# Mutational analysis of a minibinder interface

The target was Activator of Hsp90 ATPase homologue 1/2-like C-terminal domain-containing protein from Amycolatopsis.

Target sequence: MPHVLGDAWDFLVGRDGVQIWLGPGTELPREGGVSYETANGTTGKVDRFTPREAVRLTWRPKDWEHDSTVQLTVSAAGQKTVVKFEQDRLADADERAEQRAYWTDVIEHLTAALAER

Starting binder sequence: SLKLLLILLFFSSDDEDDEEDLKYTLKNFKGILKSTEGDDEENFEVFKEIIRDIAKRYSTESIIRFVKEIFKDDDAKIMKRLLEAV

Predicted complex (target, then binder):
Amino acid sequence: MPHVLGDAWDFLVGRDGVQIWLGPGTELPREGGVSYETANGTTGKVDRFTPREAVRLTWRPKDWEHDSTVQLTVSAAGQKTVVKFEQDRLADADERAEQRAYWTDVIEHLTAALAER
Amino acid sequence: SLKLLLILLFFSSDDEDDEEDLKYTLKNFKGILKSTEGDDEENFEVFKEIIRDIAKRYSTESIIRFVKEIFKDDDAKIMKRLLEAV
Repeated sequence: MPHVLGDAWDFLVGRDGVQIWLGPGTELPREGGVSYETANGTTGKVDRFTPREAVRLTWRPKDWEHDSTVQLTVSAAGQKTVVKFEQDRLADADERAEQRAYWTDVIEHLTAALAER
Repeated sequence: SLKLLLILLFFSSDDEDDEEDLKYTLKNFKGILKSTEGDDEENFEVFKEIIRDIAKRYSTESIIRFVKEIFKDDDAKIMKRLLEAV
């Protein structure tokens, strides 16, 4: 059903979802070229925003000396929705290990929040 | 209520076979398969797309090795079918 995917998308790109995976205190720009900054110091710029399909943005947490790229994609799997996060341009194995831990926590929180809807 | 499936893929270095990233990705995919248990045939095309994304970034040899390590008998059957589609 399209509204199941639409409901998941609306949550993920809305304030409640964004505070889990991107950071608190901001609204996700809905348009390419627009910059953002979260309350905990993550900065970036939305590269592309396609409703109910994908958003790609640069993502630089506080104290990092480089950008990374994050892409969120949603797709339908019958009555369920597959949500994919991809992250590129991590500097080394230590940074990749940190990000694996970060995204594991994100996945746990997003799964719990979406199961309630 | 919604049931969601989450996959996280890391593609950040010149190292084609970063084993920890591949293991992480396959463990996340295992979670998706468990959350859709009973719907494997309905979701087969989506699962094929996920495996193709993984195969673009990691060698078939590494994927097969860690599938054997990470997946149990029931999950191994679906993974075998998916790997044959790649």

All structures and binding effects described here were predicted by computation, and none was measured in the laboratory.

## The helices and the neighboring strand

Introducing K3R/E42F left predicted binding about level with the starting design, which remained the current lead. Binder Arg3 rested against target Lys80 as lysine had, while Phe42, in the binder's second helix, lost the glutamate's contact with target Gly78 and found no steady partner.

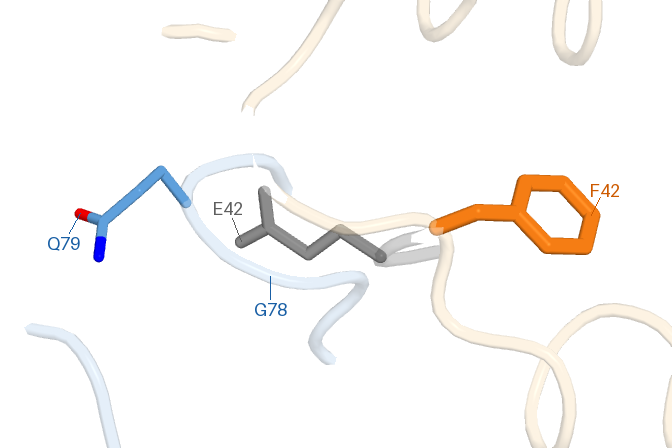
E42F near target Gly78 and Gln79, with the old side chain in gray, the new one in orange and target residues in blue. Only one of the repeated predictions is pictured each time, with dashes for its possible hydrogen bonds; the description keeps to bonds found in a majority of the models.

The D21L design's predicted affinity fell below that of the current lead, and it was set aside. Asp21, in the binder's first helix, had formed salt bridges with target Arg96 and Arg100, whereas leucine only grazed Arg100. Binder Tyr24 also lost its hydrogen bonds to the target backbone. This basic patch probably preferred a polar partner.

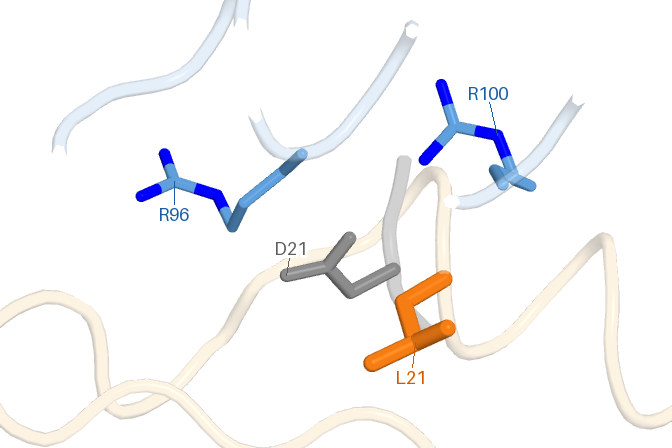
D21L beside target Arg96 and Arg100.

For E42Y, the computed change in binding was negligible, and the current lead stood. Binder Tyr42 only brushed target Gly78, whose backbone gained a hydrogen bond from binder Asn43. Neither aromatic ring tried at position 42 appeared to find a surface worth covering.

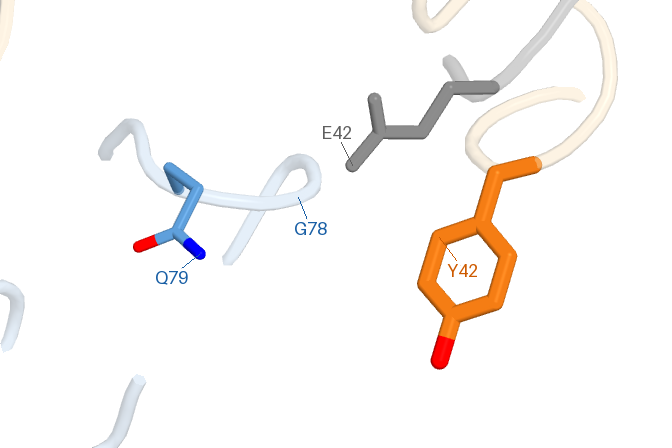
E42Y near target Gly78 and Gln79.

Judged against the current lead, L8Y/N43L diminished predicted binding and was dropped. On the binder strand, Tyr8 kept the leucine's contacts with target Phe85 and Trp103 and added a hydrogen bond to target Gln87. Binder Leu43 scarcely reached target Lys80, and binder Thr36 lost contact with it. Burying a hydroxyl may have been costly, but the mutations were not tested separately.

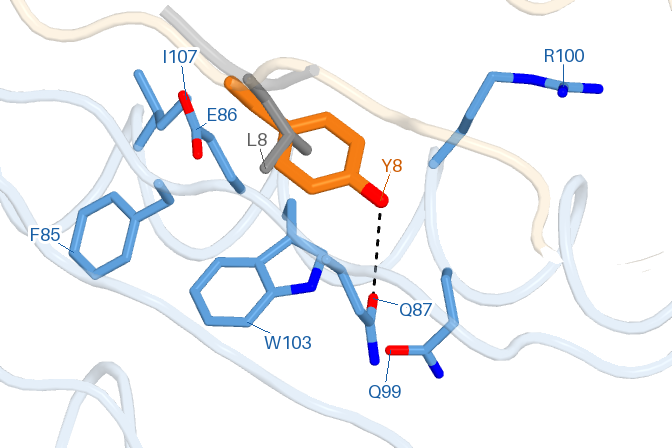
L8Y among target Phe85, Gln87, Trp103 and Ile107.

## The strand and its flanking loops

The L2A/S12G design was expected to bind more strongly than the current lead, and replaced it. Binder Ala2 gave up the leucine's contacts with target Val4, Leu114 and Arg117. Where binder Ser12 had simply leaned on target Asp88, the Gly12 backbone hydrogen-bonded to that residue and to the backbone of target Gln87. Glycine's flexibility may have extended the strand pairing, although neither mutation was isolated.

In this model the binder strand also lay one residue out of its starting register. Binder Leu9, in place of Leu8, now faced target Phe85 and Trp103.

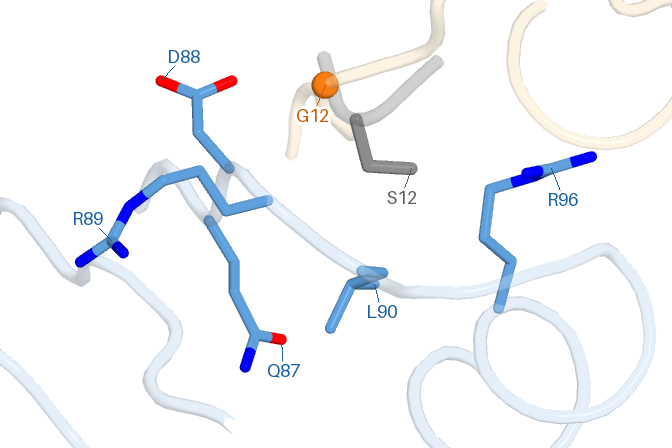
S12G beside target Gln87, Asp88 and Leu90.

Modelled against the target, L4D/L6A lost affinity relative to the current lead and was not kept. Binder Asp4 exchanged the leucine's contact with target Lys80 for a backbone hydrogen bond to target Thr81. Binder Ala6 still touched target Val82 and paired with target Val83, adding Thr81. These contacts did not explain the loss, though alanine generally buries less surface and favors strands less than leucine.

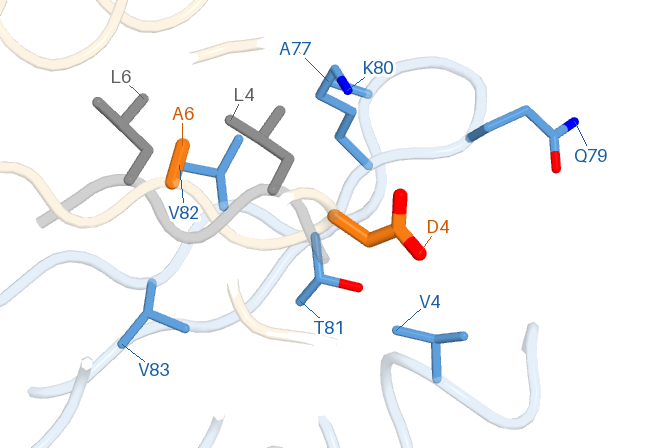
L4D and L6A alongside target Lys80, Thr81, Val82 and Val83.

Introducing F10L brought a decline in predicted binding, so the current lead was retained. Binder Phe10 had lain across target Lys84 and Glu86 and paired with the backbone of target Gln87. Leucine instead met target Leu90 and Arg100 in a shifted pose, and binder Leu6 lost its backbone bond to target Val83. The strand appeared to have slipped toward its starting register.

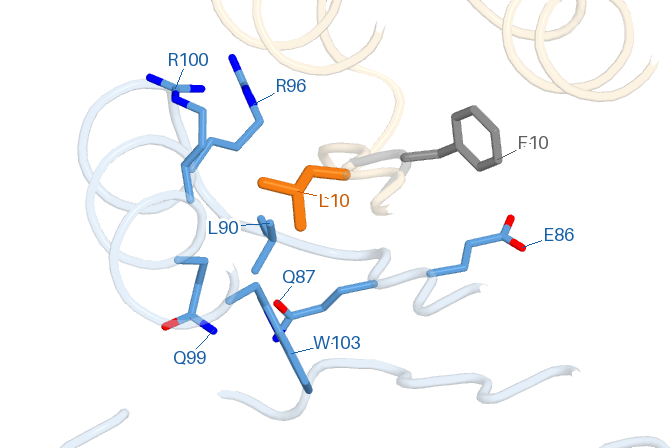
F10L with target Glu86, Gln87, Leu90 and Arg100.

The L9G/R57Y design's computed affinity sank below the current lead's, and it was discarded. Binder Gly9 made backbone bonds to target Phe85 and Gln87 but had no side chain to cover target Phe85 and Trp103. Binder Tyr57 lost the arginine's salt bridge to target Asp88. The pose shifted, and either the missing hydrophobic bulk or the missing charge could have been responsible.

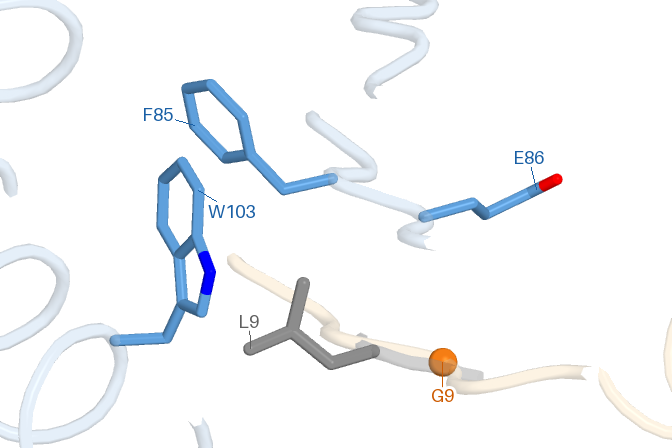
L9G near target Phe85, Glu86 and Trp103.

For L4D alone, the predicted change in binding was an increase, making it the current lead. Binder Leu4 had merely touched target Lys80; aspartate formed a salt bridge with it and a backbone hydrogen bond with target Thr81. The pose moved and binder Arg57 lost its bridge to target Asp88, but the new pairing apparently outweighed this. By inference, L6A had been the liability in L4D/L6A.

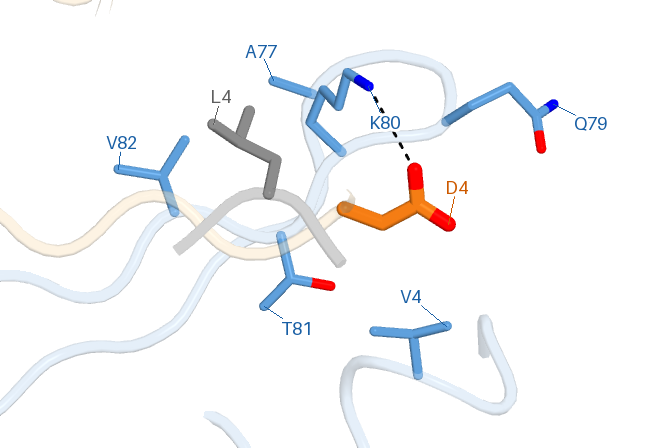
L4D beside target Lys80 and Thr81.

## Acidic positions outside the strand

Judged against the current lead, E49Y/D53V greatly diminished predicted binding and was rejected. In the binder's second helix, Glu49 had only skimmed target Ala77, whereas tyrosine contacted target Ala77 and Val82 and hydrogen-bonded to target Ser75. However, binder Val53 lost the aspartate's salt bridge to target Lys84, and binder Tyr24 lost its bonds to the target backbone. Removing both carboxylates near that lysine may have cost more than the added contacts returned.

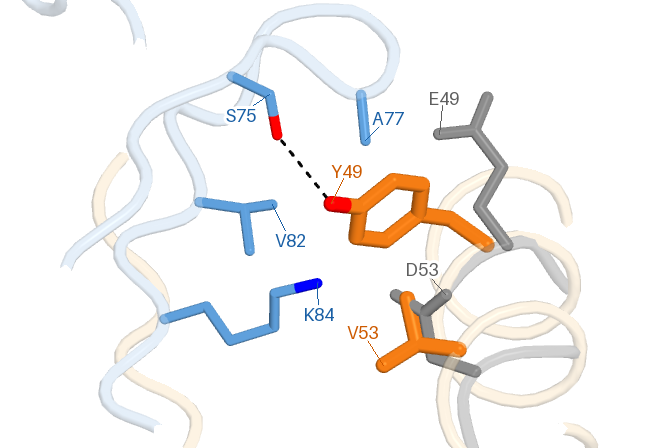
E49Y and D53V facing target Ser75, Ala77, Val82 and Lys84.

For E16V, binding was expected to be on par with the current lead, which was unchanged. Neither residue at this binder loop position made a lasting target contact, consistent with a peripheral role.

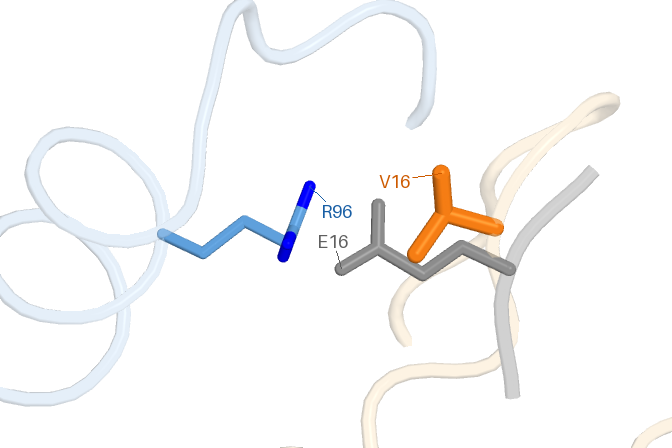
E16V shown with target Arg96.

## The two faces of the strand

Modelled against the target, L8I gained affinity and became the current lead. Like leucine, binder Ile8 paired with the backbones of target Val83 and Phe85 and lay against target Lys84. Elsewhere, binder Leu5 gained contact with target Ala8. The unchanged local contacts offered no explanation, but the preference of β-branched residues for strands may have helped.

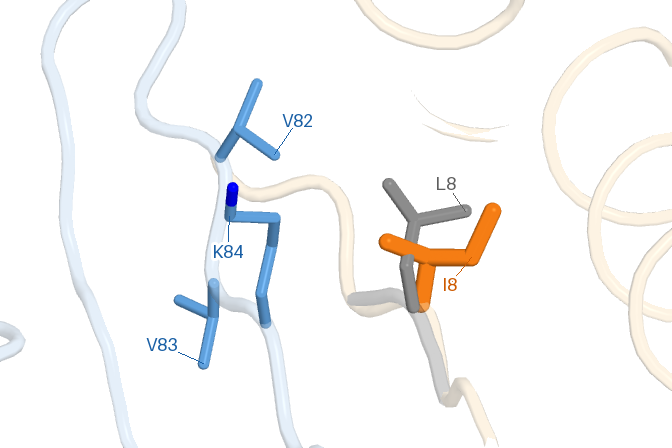
L8I alongside target Val82, Val83 and Lys84.

Introducing F10Y/R57I produced a large decline in predicted binding, leaving the current lead in place. Binder Tyr10 lost the phenylalanine's contact with target Lys84 and its backbone bond to target Gln87. Binder Ile57 could not replace the salt bridge that arginine by then made with target Glu86, and the bridge from binder Asp4 to target Lys80 also disappeared. The damage could not be assigned to either mutation alone.

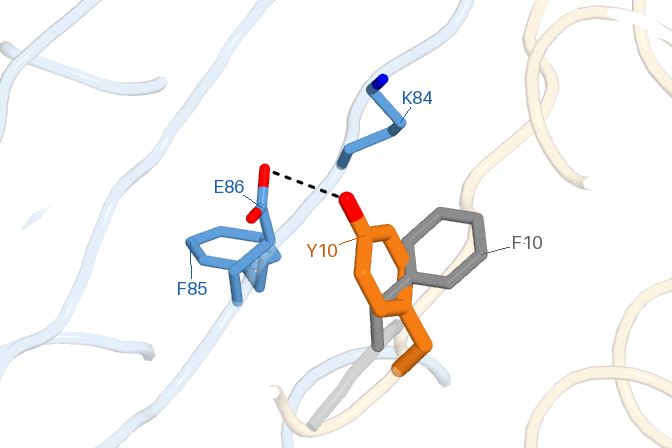
F10Y beside target Lys84, Phe85 and Glu86.

The L9M/D21S design's predicted affinity rose above the current lead's, and both mutations were carried forward. Binder Met9 retained contact with target Phe85 and Trp103 and also reached target Glu86 and Gln87, plausibly through its longer, flexible side chain. Binder Ser21 traded salt bridges with target Arg96 and Arg100 for a hydrogen bond to Arg100, keeping a polar link that leucine had lacked. The individual contributions were unresolved.

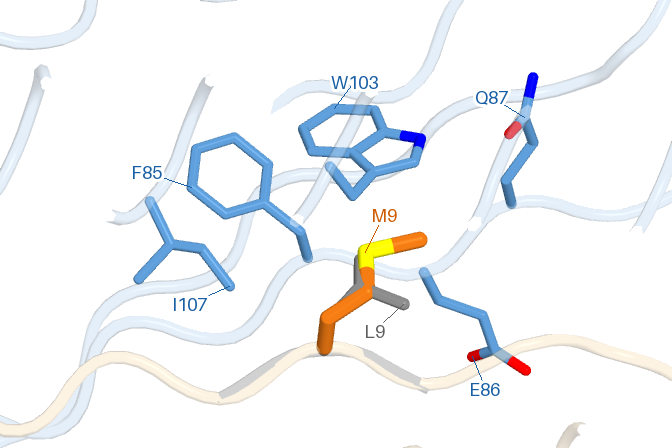
L9M among target Phe85, Glu86, Gln87 and Trp103.

## The helical contacts and the strand's N-terminal end

For D53S, the computed change in binding was essentially nil, and the current lead kept aspartate. Binder Ser53 replaced the salt bridge to target Lys84 with a hydrogen bond, while binder Glu49 took up a bridge to that lysine. Such compensation, unavailable in E49Y/D53V, may explain the tolerance.

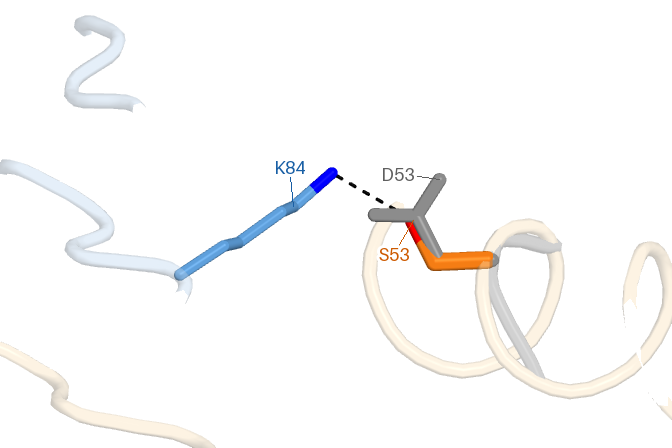
D53S next to target Lys84.

Judged against the current lead, Y24F conferred no clear change in predicted binding and was not adopted. Binder Phe24 lost the tyrosine's hydrogen bonds to target Arg100 and Thr104 but nestled against both residues and target Trp103. Nonpolar contact apparently made up for the hydroxyl.

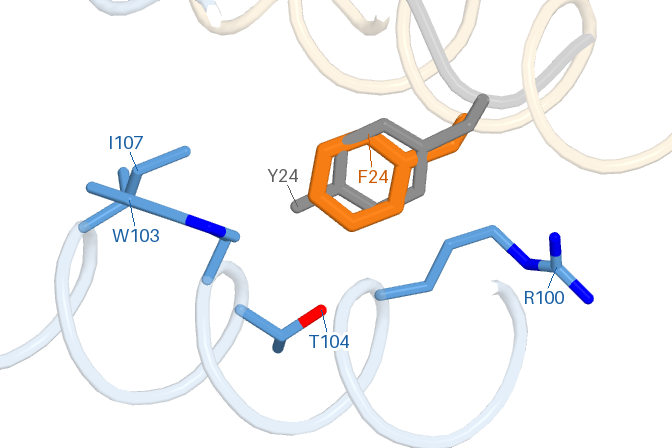
Y24F with target Arg100, Trp103 and Thr104.

For I32W, binding was expected to be weaker than the current lead's, so isoleucine stayed. Ile32, in the binder's first helix, had no stable target contact. Tryptophan reached target Lys80, but binder Val46 lost contact with target Ala77, suggesting that the bulky ring disturbed the seating of the helices.

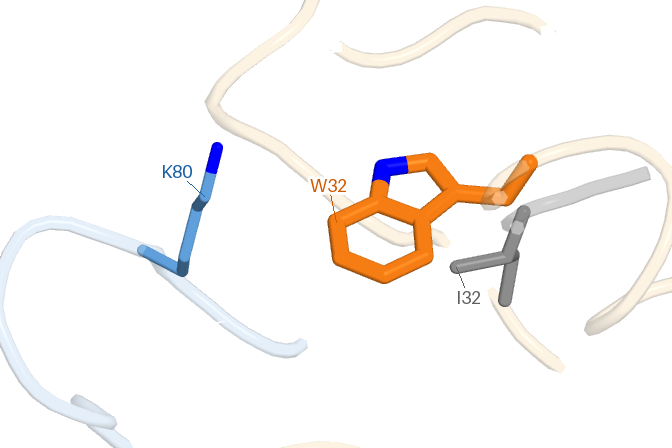
I32W near target Lys80.

Modelled against the target, L6P/V86L showed about the same affinity as the current lead and did not replace it. Binder Pro6 kept the backbone bond to target Val83 but, lacking an amide hydrogen, lost that to target Thr81, along with the leucine's contact with target Lys80. New contacts from binder Leu5 to target Val83 and binder Ile7 to target Leu110 may have compensated. Binder position 86 had no steady partner before or after.

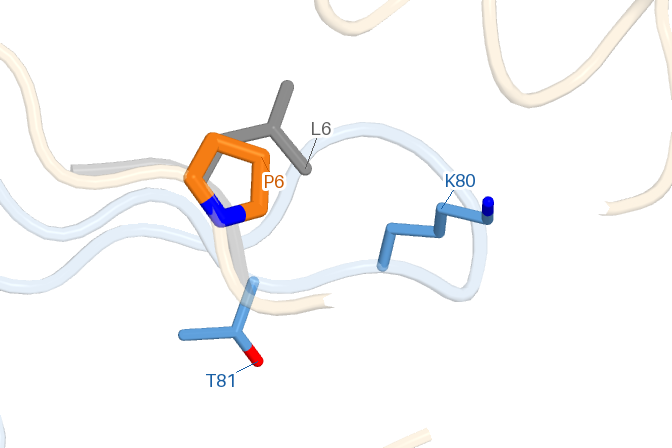
L6P beside target Lys80 and Thr81.

## The assembled interface

The best design, L2A/L4D/L8I/L9M/S12G/D21S, was predicted to bind far better than the starting binder, and its interface was modelled with confidence.

Final binder sequence: SAKDLLIIMFFGSDDEDDEESLKYTLKNFKGILKSTEGDDEENFEVFKEIIRDIAKRYSTESIIRFVKEIFKDDDAKIMKRLLEAV

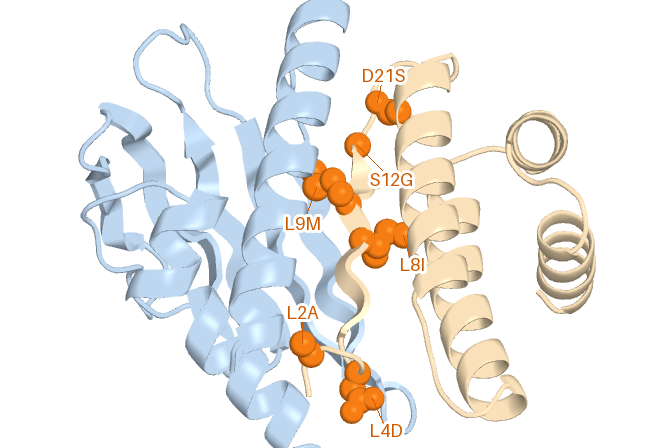
The final complex, with the target in pale blue, the binder in pale orange and side chains that differ from the start as orange spheres.

The predictions favored a binder strand paired with target Thr81 through Gln87, using the backbones of binder positions 4, 6, 8, 10 and 12. Along this row they favored aspartate at 4 opposite target Lys80, β-branched isoleucine at 8 and phenylalanine at 10, with glycine at 12 introduced alongside alanine at 2. The alternate face was hydrophobic: binder Leu5 met target Val4 and Leu114, binder Ile7 met target Val83 and Ile107, and binder Met9 and Phe11 covered target Trp103.

Outside the strand, the predictions favored an aromatic ring at binder position 24 and polar partners for the target's charges. These were binder Asp18 for target Arg96, serine or aspartate at 21 for target Arg100, aspartate or serine at 53 for target Lys84, and binder Arg57 for target Glu86.

They disfavored leucine at binder positions 10 and 21, tryptophan at 32 and probably alanine at 6. On the evidence of paired mutations only, they also argued against glycine at 9, tyrosine at 8 or 10, losing the charge at 57, and removing both acids at 49 and 53.